# Fitting a minibinder to an XRE family regulator

A surface that mixes aromatic rings with polar and charged groups asks two things of a binder: it must cover the hydrophobic parts, and it must supply partners for any polar groups it shields from water. The site studied here, on an XRE family transcriptional regulator from Bacteroidota, poses this problem across both helices and loops. The binder is a helical miniprotein of 63 residues.

Target sequence: MGREQKYLAKGENDHPDLGNFVHWYILEFQLKKKDIADTLQILPTTLNQYFKKRSMQFGILWRLSQAMKFNLVMAIGEHLNIPFETKVEKELRAELVEKEELIKTMEIELGVYKRIVEK

Starting binder: MKLSPKAKEVLAEIKKDKKLRKEFFFFPPKAGKKKGLSEKDFEVVKEKVQKMKEPLIEEEAKQ

All structures and outcomes below are computed, and none is measured experimentally.

At the outset, the binder's helix 2 lies against the target's Trp24, and the following loop reaches the target's His15, Pro16 and His79. The binder's helix 4 meets the target's Asn20, His23, Trp24, Leu27 and Lys33. Each candidate carries two mutations and is compared with the current lead, initially the starting design. Mutations always refer to the binder.

## The rim and the aromatic patch

The first candidate combines K30Y in helix 3 with E39L in helix 4, and its predicted affinity is much lower. In the starting binder, Lys30 has no stable contact and Glu39 only grazes the target's Gly2. The candidate cannot be placed reliably on the target. Both mutations exchange a charge for a more hydrophobic group, but the sparse original contacts do not explain so large a loss.

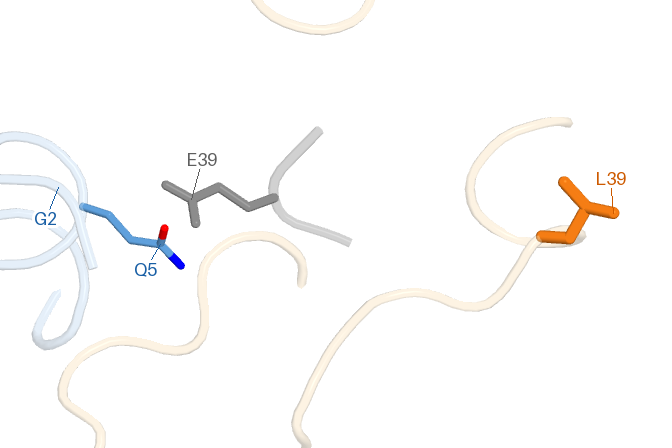
E39L near the target's Gly2 and Gln5, overlaid on the earlier pose, with the old side chain gray, the new one orange and target residues blue. Here and below, any dashes link polar atoms that lie close in one sampled model; the text counts only contacts that most of the models share.

With K18R and K22L, both in helix 2, the modelled interaction gets weaker. The two original lysines rest their hydrocarbon stems on the target's Trp24, while Lys18 forms a salt bridge to the target's Glu28 and Lys22 a hydrogen bond to its Tyr25. Arginine preserves the charge in a different shape, whereas leucine has no polar tip. Either might disturb the arrangement, but no dependable pose emerges to distinguish them.

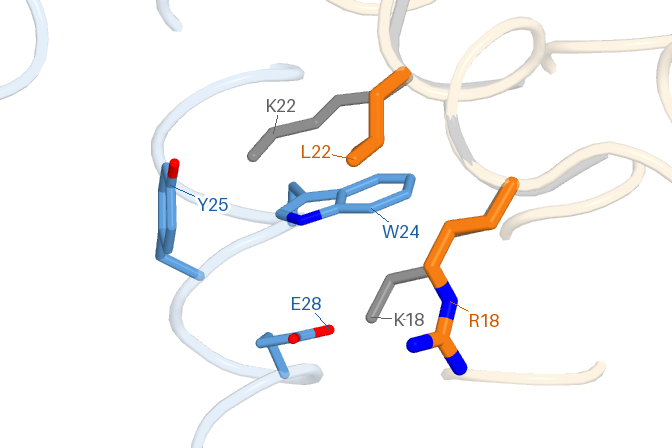
K18R and K22L overlaid on the earlier pose, beside the target's Trp24, Tyr25 and Glu28.

Pairing F27Y in the loop with I57F in helix 4 leaves predicted affinity essentially unchanged. The binder's Phe27 lies against the target's His15, Pro16 and His79; tyrosine gives up His15 but adds a hydrogen bond to His79. The new Phe57 covers the target's Trp24 and Leu27 as isoleucine does, and the binder's Phe26 gains contact with Pro16 and His79. Both rings seem to be accommodated without net benefit, and the starting design remains the current lead.

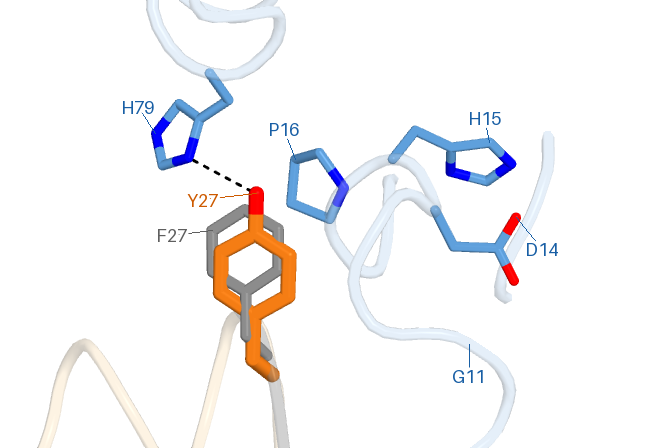
F27Y among the target's Asp14, His15, Pro16 and His79.

## Helix 3 and the neighbouring loop

The next candidate introduces P29E in helix 3 and E60S in helix 4, and predicted affinity is higher. Where the binder's Pro29 only brushes the target's Leu8, glutamate lies against the target's Tyr7 and forms a salt bridge with its Arg54. Ser60 reaches the target's Trp24, which Glu60 does not hold, and the binder's Ala61 meets the target's Glu28. Adding an acid near an arginine and removing one near an acidic patch could both help. The two mutations are carried forward together.

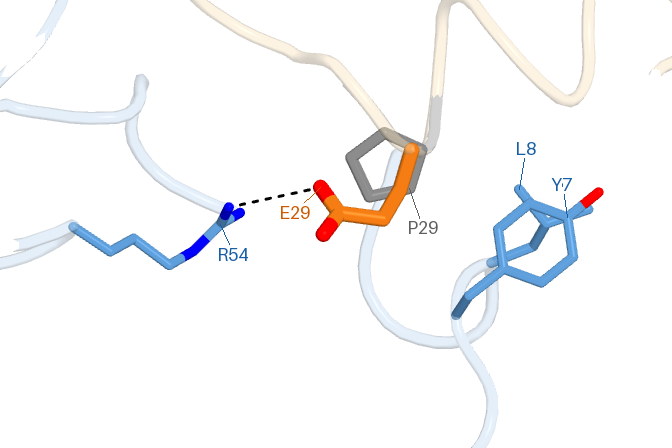
P29E beside the target's Tyr7, Leu8 and Arg54.

F27M with E29N weakens the modelled interaction. The binder's Met27 retains the target's His15 and Pro16 but loses His79. Its Asn29 stays on the target's Tyr7 and exchanges the Arg54 salt bridge for a hydrogen bond to Asp14. The loss of the ring, the charge or both may be responsible, and a new hydrogen bond from the binder's Glu54 to the target's His23 does not compensate.

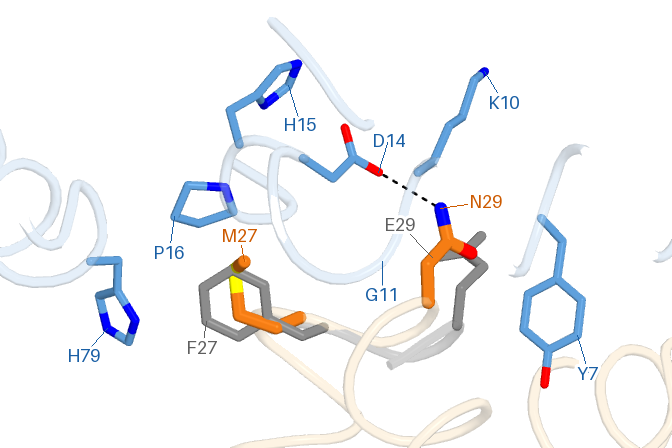
F27M and E29N near the target's Tyr7, Asp14, His15, Pro16 and His79.

Predicted affinity drops sharply with F26G and F27L, and the model finds no convincing pose. In the current lead, the binder's Phe26, at the end of helix 2, packs against the target's Phe21, Trp24 and Tyr25 and makes a backbone-to-backbone hydrogen bond with its Asp17. Glycine removes the side chain and loosens the backbone, while leucine replaces the adjacent flat ring with a branched group. Together they probably strip away much of the hydrophobic anchor.

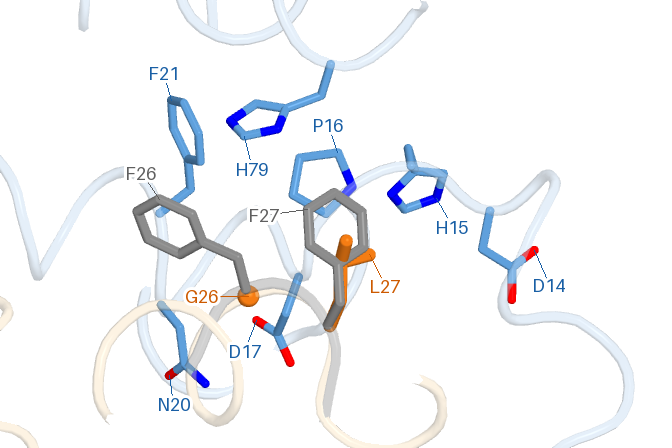
F26G and F27L overlaid on the earlier pose, near the target's Pro16, Asp17, Phe21 and His79.

A candidate bearing F26S and P28A also has a far weaker modelled interaction, again with no trustworthy placement. Serine is too small and polar to replace a phenyl ring among the target's aromatic residues. The binder's Pro28, in helix 3, scarcely reaches the target's Arg54, although its rigidity may help to shape the turn. The missing ring is the likelier cause, but it is not tested alone.

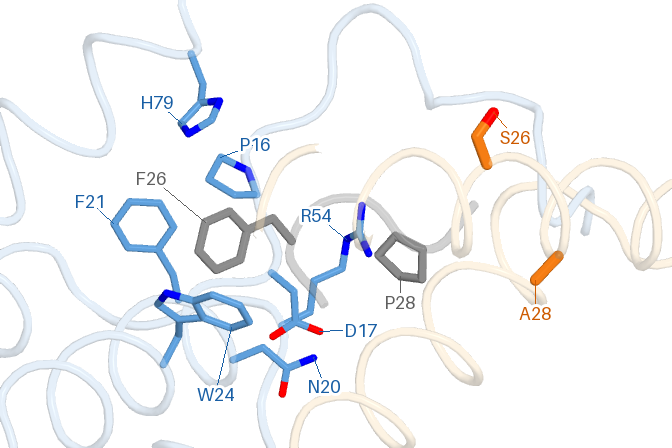
F26S and P28A overlaid on the earlier pose, with the target's Phe21, Trp24 and Arg54 nearby.

## The helices around the target's Asn20 and His23

Shortening two helix 4 residues through Q50N and E54S lowers predicted affinity. The binder's Glu54 lies along the target's His23 and Leu27 and pairs with its Lys33; serine barely reaches the first two and cannot form the salt bridge. Asn50 loses the faint contact that Gln50 has with the target's Asn20. The binder's Lys53 also gives up hydrogen bonds to the target's His23 and Phe51 backbone. This face appears to need long polar side chains.

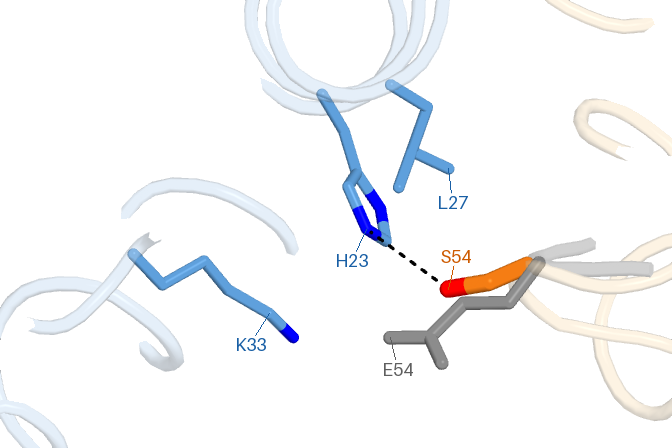
E54S opposite the target's His23, Leu27 and Lys33.

When F25L in helix 2 accompanies E39A in helix 4, the modelled interaction gets stronger. The binder's Leu25 keeps the backbone hydrogen bond to the target's Asn20 and the packing on Asn20 and Trp24, so a ring is evidently unnecessary here. Ala39 loses a marginal contact with the target's Tyr7. Elsewhere, the binder's Ile57 gains the target's His23, while its Glu29 loses the Arg54 salt bridge and its Glu54 leaves Leu27. These contacts do not clearly explain the gain, though both new residues favor helices. This candidate becomes the current lead.

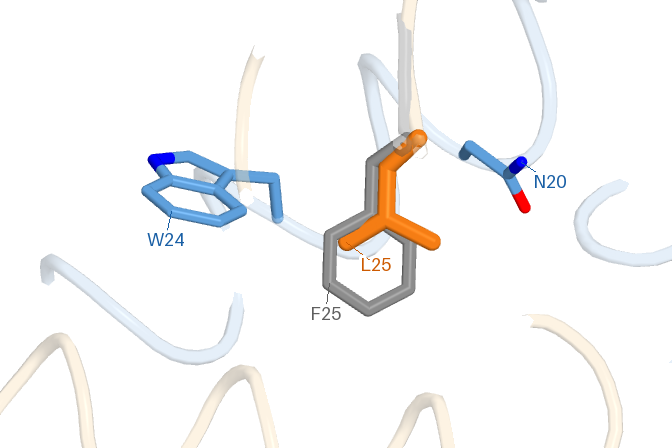
F25L against the target's Asn20 and Trp24.

## The pocket and the flanks of the target's Trp24

F26Y and F27Y together give a much lower predicted affinity and no reliable pose. Each adds only a hydroxyl, but the binder's Phe26 is now enclosed by the target's Pro16, Asn20, Phe21, Trp24 and Tyr25, where an extra polar atom may find neither room nor a partner. Since Tyr27 is tolerated in an earlier candidate, suspicion falls mainly on Tyr26, although the backgrounds differ.

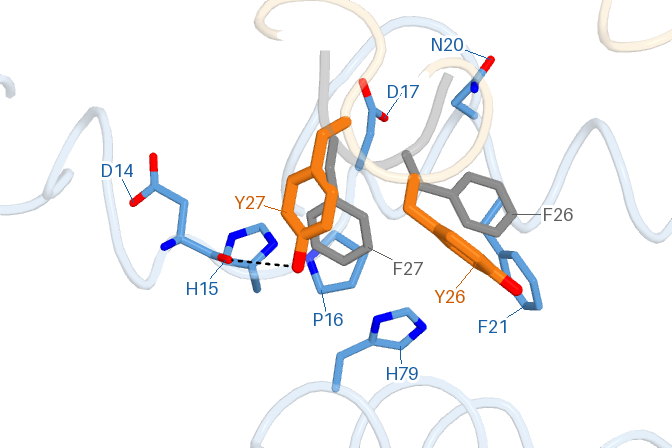
F26Y and F27Y near the target's Pro16, Asn20, Phe21 and His79.

The modelled interaction is weaker with K22R and F26V. The binder's Arg22 still lies on the target's Trp24 but lacks the hydrogen bond to Tyr25. Val26 preserves the backbone bond to the target's Asp17, yet packs only on Phe21, suggesting an underfilled pocket. The binder's helix 3 gains contacts with the target's Gly11 and Glu12 and recovers the Arg54 salt bridge, without making up the difference.

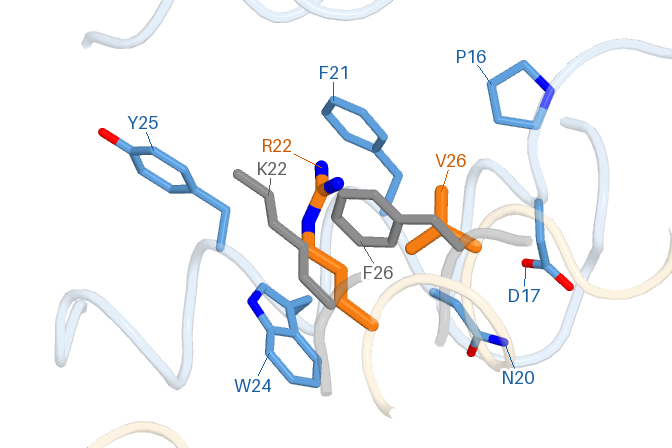
K22R and F26V beside the target's Asp17, Phe21, Trp24 and Tyr25.

Combining K22N with A61Y, near the end of helix 4, reduces predicted affinity greatly. The binder's shorter Asn22 touches the target's Trp24 but no longer bonds to Tyr25. Tyr61 keeps alanine's contact with the target's Glu28 and adds a hydrogen bond to its backbone. However, the binder's Lys18 and Leu25 come off Trp24, and its Phe26 leaves Tyr25. A peripheral bond seems poor compensation for looser central packing.

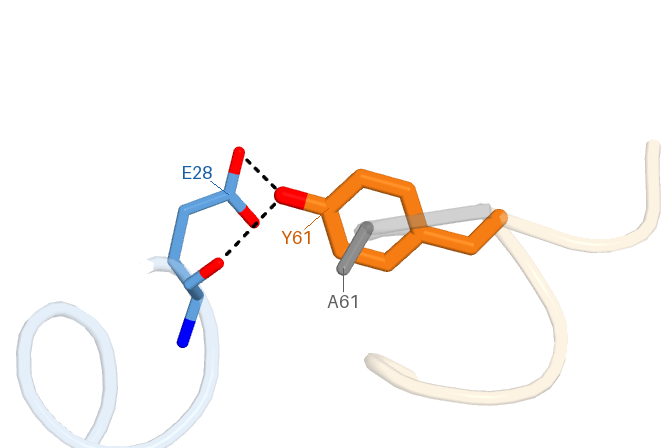
A61Y beside the target's Glu28, with the previous binder overlaid on the new pose.

For K22L with F26L, the modelled interaction is far weaker. The binder's Leu22 covers the target's Trp24 but cannot hydrogen-bond to Tyr25. Leu26 retains the backbone bond to the target's Asp17 and packs on Asn20 and Phe21, while losing Pro16, Trp24 and Tyr25. As with valine, hydrophobicity alone appears insufficient, although both candidates also change the binder's Lys22.

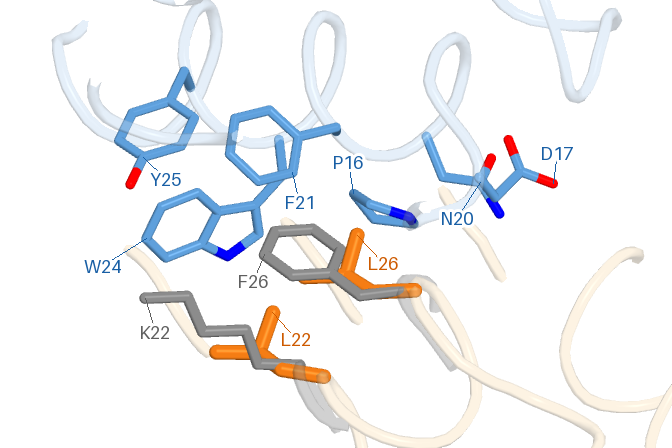
K22L and F26L among the target's Pro16, Phe21, Trp24 and Tyr25.

K18F with I57R produces a large fall in predicted affinity. The binder's Phe18 stays on the target's Trp24 but forfeits the Glu28 salt bridge. Ile57 packs against the target's His23, Trp24 and Leu27, whereas arginine holds none of them, plausibly because a charge suits that surface poorly. The pose shifts, separating the binder's Glu54 from the target's Lys33 and its Ser60 from Trp24.

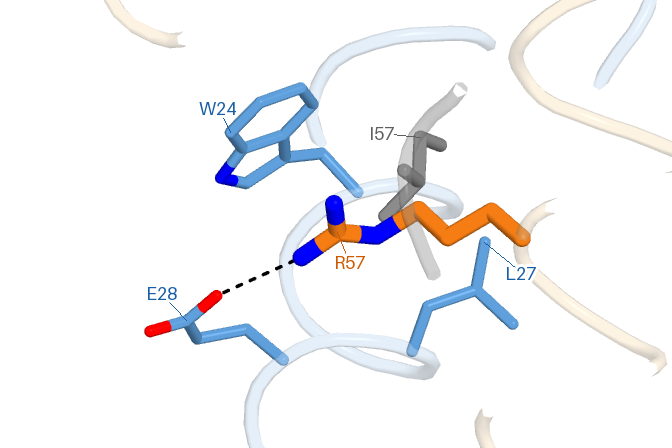
I57R near the target's Trp24, Leu27 and Glu28, with the previous binder overlaid on the new pose.

With L25Q and K30R, predicted affinity is much lower and the placement is uncertain. Glutamine puts a polar amide where the binder's leucine, like phenylalanine before it, covers the target's Asn20 and Trp24. That is a plausible cost. The binder's Lys30 has no lasting contact, but both candidates that replace it fare badly, so its involvement cannot be excluded.

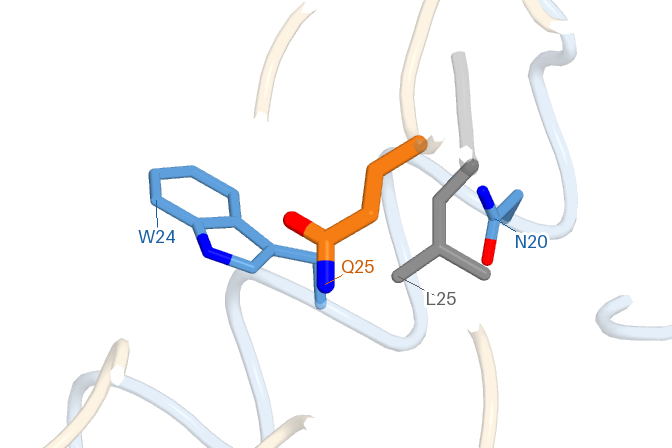
L25Q next to the target's Asn20 and Trp24.

K46Y and I57L, both in helix 4, strengthen the modelled interaction. The binder's Tyr46 just reaches the target's Arg54, where lysine has no stable contact, and Leu57 keeps the target's His23 and Trp24 while releasing Leu27. The binder's Glu29 regains Tyr7 and the Arg54 salt bridge, and its Gly32 backbone bonds to Tyr7. Its Gln50 and Lys53 lose hydrogen bonds to the target's Asn20 and His23, respectively. Removing a positive charge near Arg54 may help helix 3 settle, but neither mutation is isolated. Both are retained.

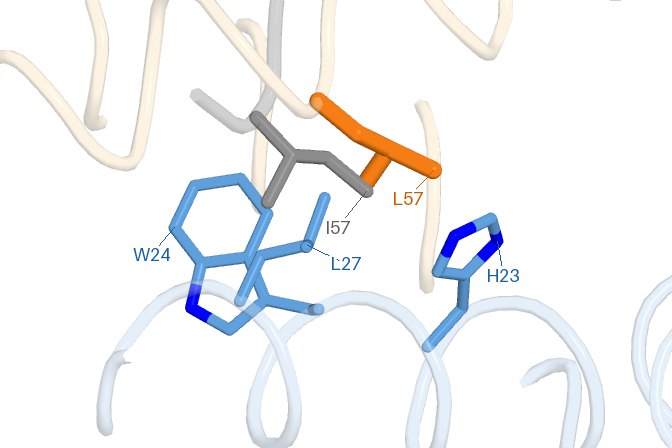
I57L against the target's His23, Trp24 and Leu27.

## The assembled interface

This last candidate is the best overall. It carries F25L, P29E, E39A, K46Y, I57L and E60S, has a confidently modelled interface, and is far higher in predicted affinity than the starting design.

Final binder: MKLSPKAKEVLAEIKKDKKLRKEFLFFPEKAGKKKGLSAKDFEVVYEKVQKMKEPLLEESAKQ

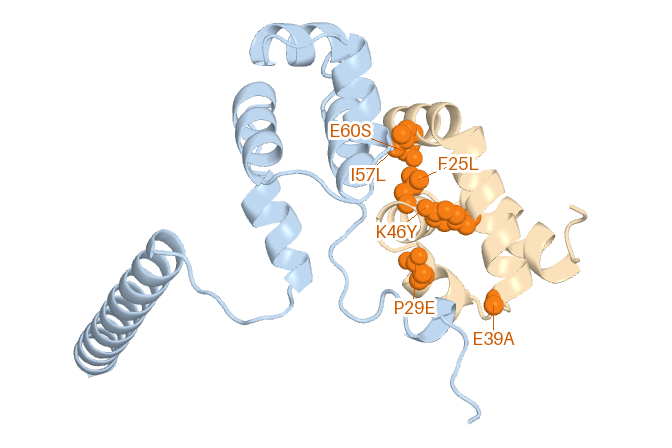
The final complex, with the target pale blue, the binder pale orange and side chains that differ from the start as orange spheres.

The predictions favor a hydrophobic centre built around the target's Phe21, Trp24 and Tyr25. Binder position 26 is best left as phenylalanine, since every candidate replacing it loses predicted affinity, always alongside a second mutation. Position 27 suits an aromatic ring against the target's Pro16 and His79. Positions 25 and 57 need nonpolar side chains on Trp24, with leucine at both in the best design.

Around this centre, the models favor long polar residues: the binder's Lys18 and Lys22 for the target's Glu28 and Tyr25, Lys53 for its Asn20, and Glu54 for its Lys33. The binder's Glu29 suits the target's Tyr7 and Arg54, although its salt bridge alone does not track the outcomes. Its Gly32, Lys33, Leu37, Ala39 and Phe42 also gather around Tyr7, and small residues fit at positions 60 and 61. The changes to avoid, on these predictions, are shrinking or hydroxylating the ring at position 26, placing polar or charged groups at 25 or 57, and trading the flanking charges for side chains that cannot reach or pair with their partners.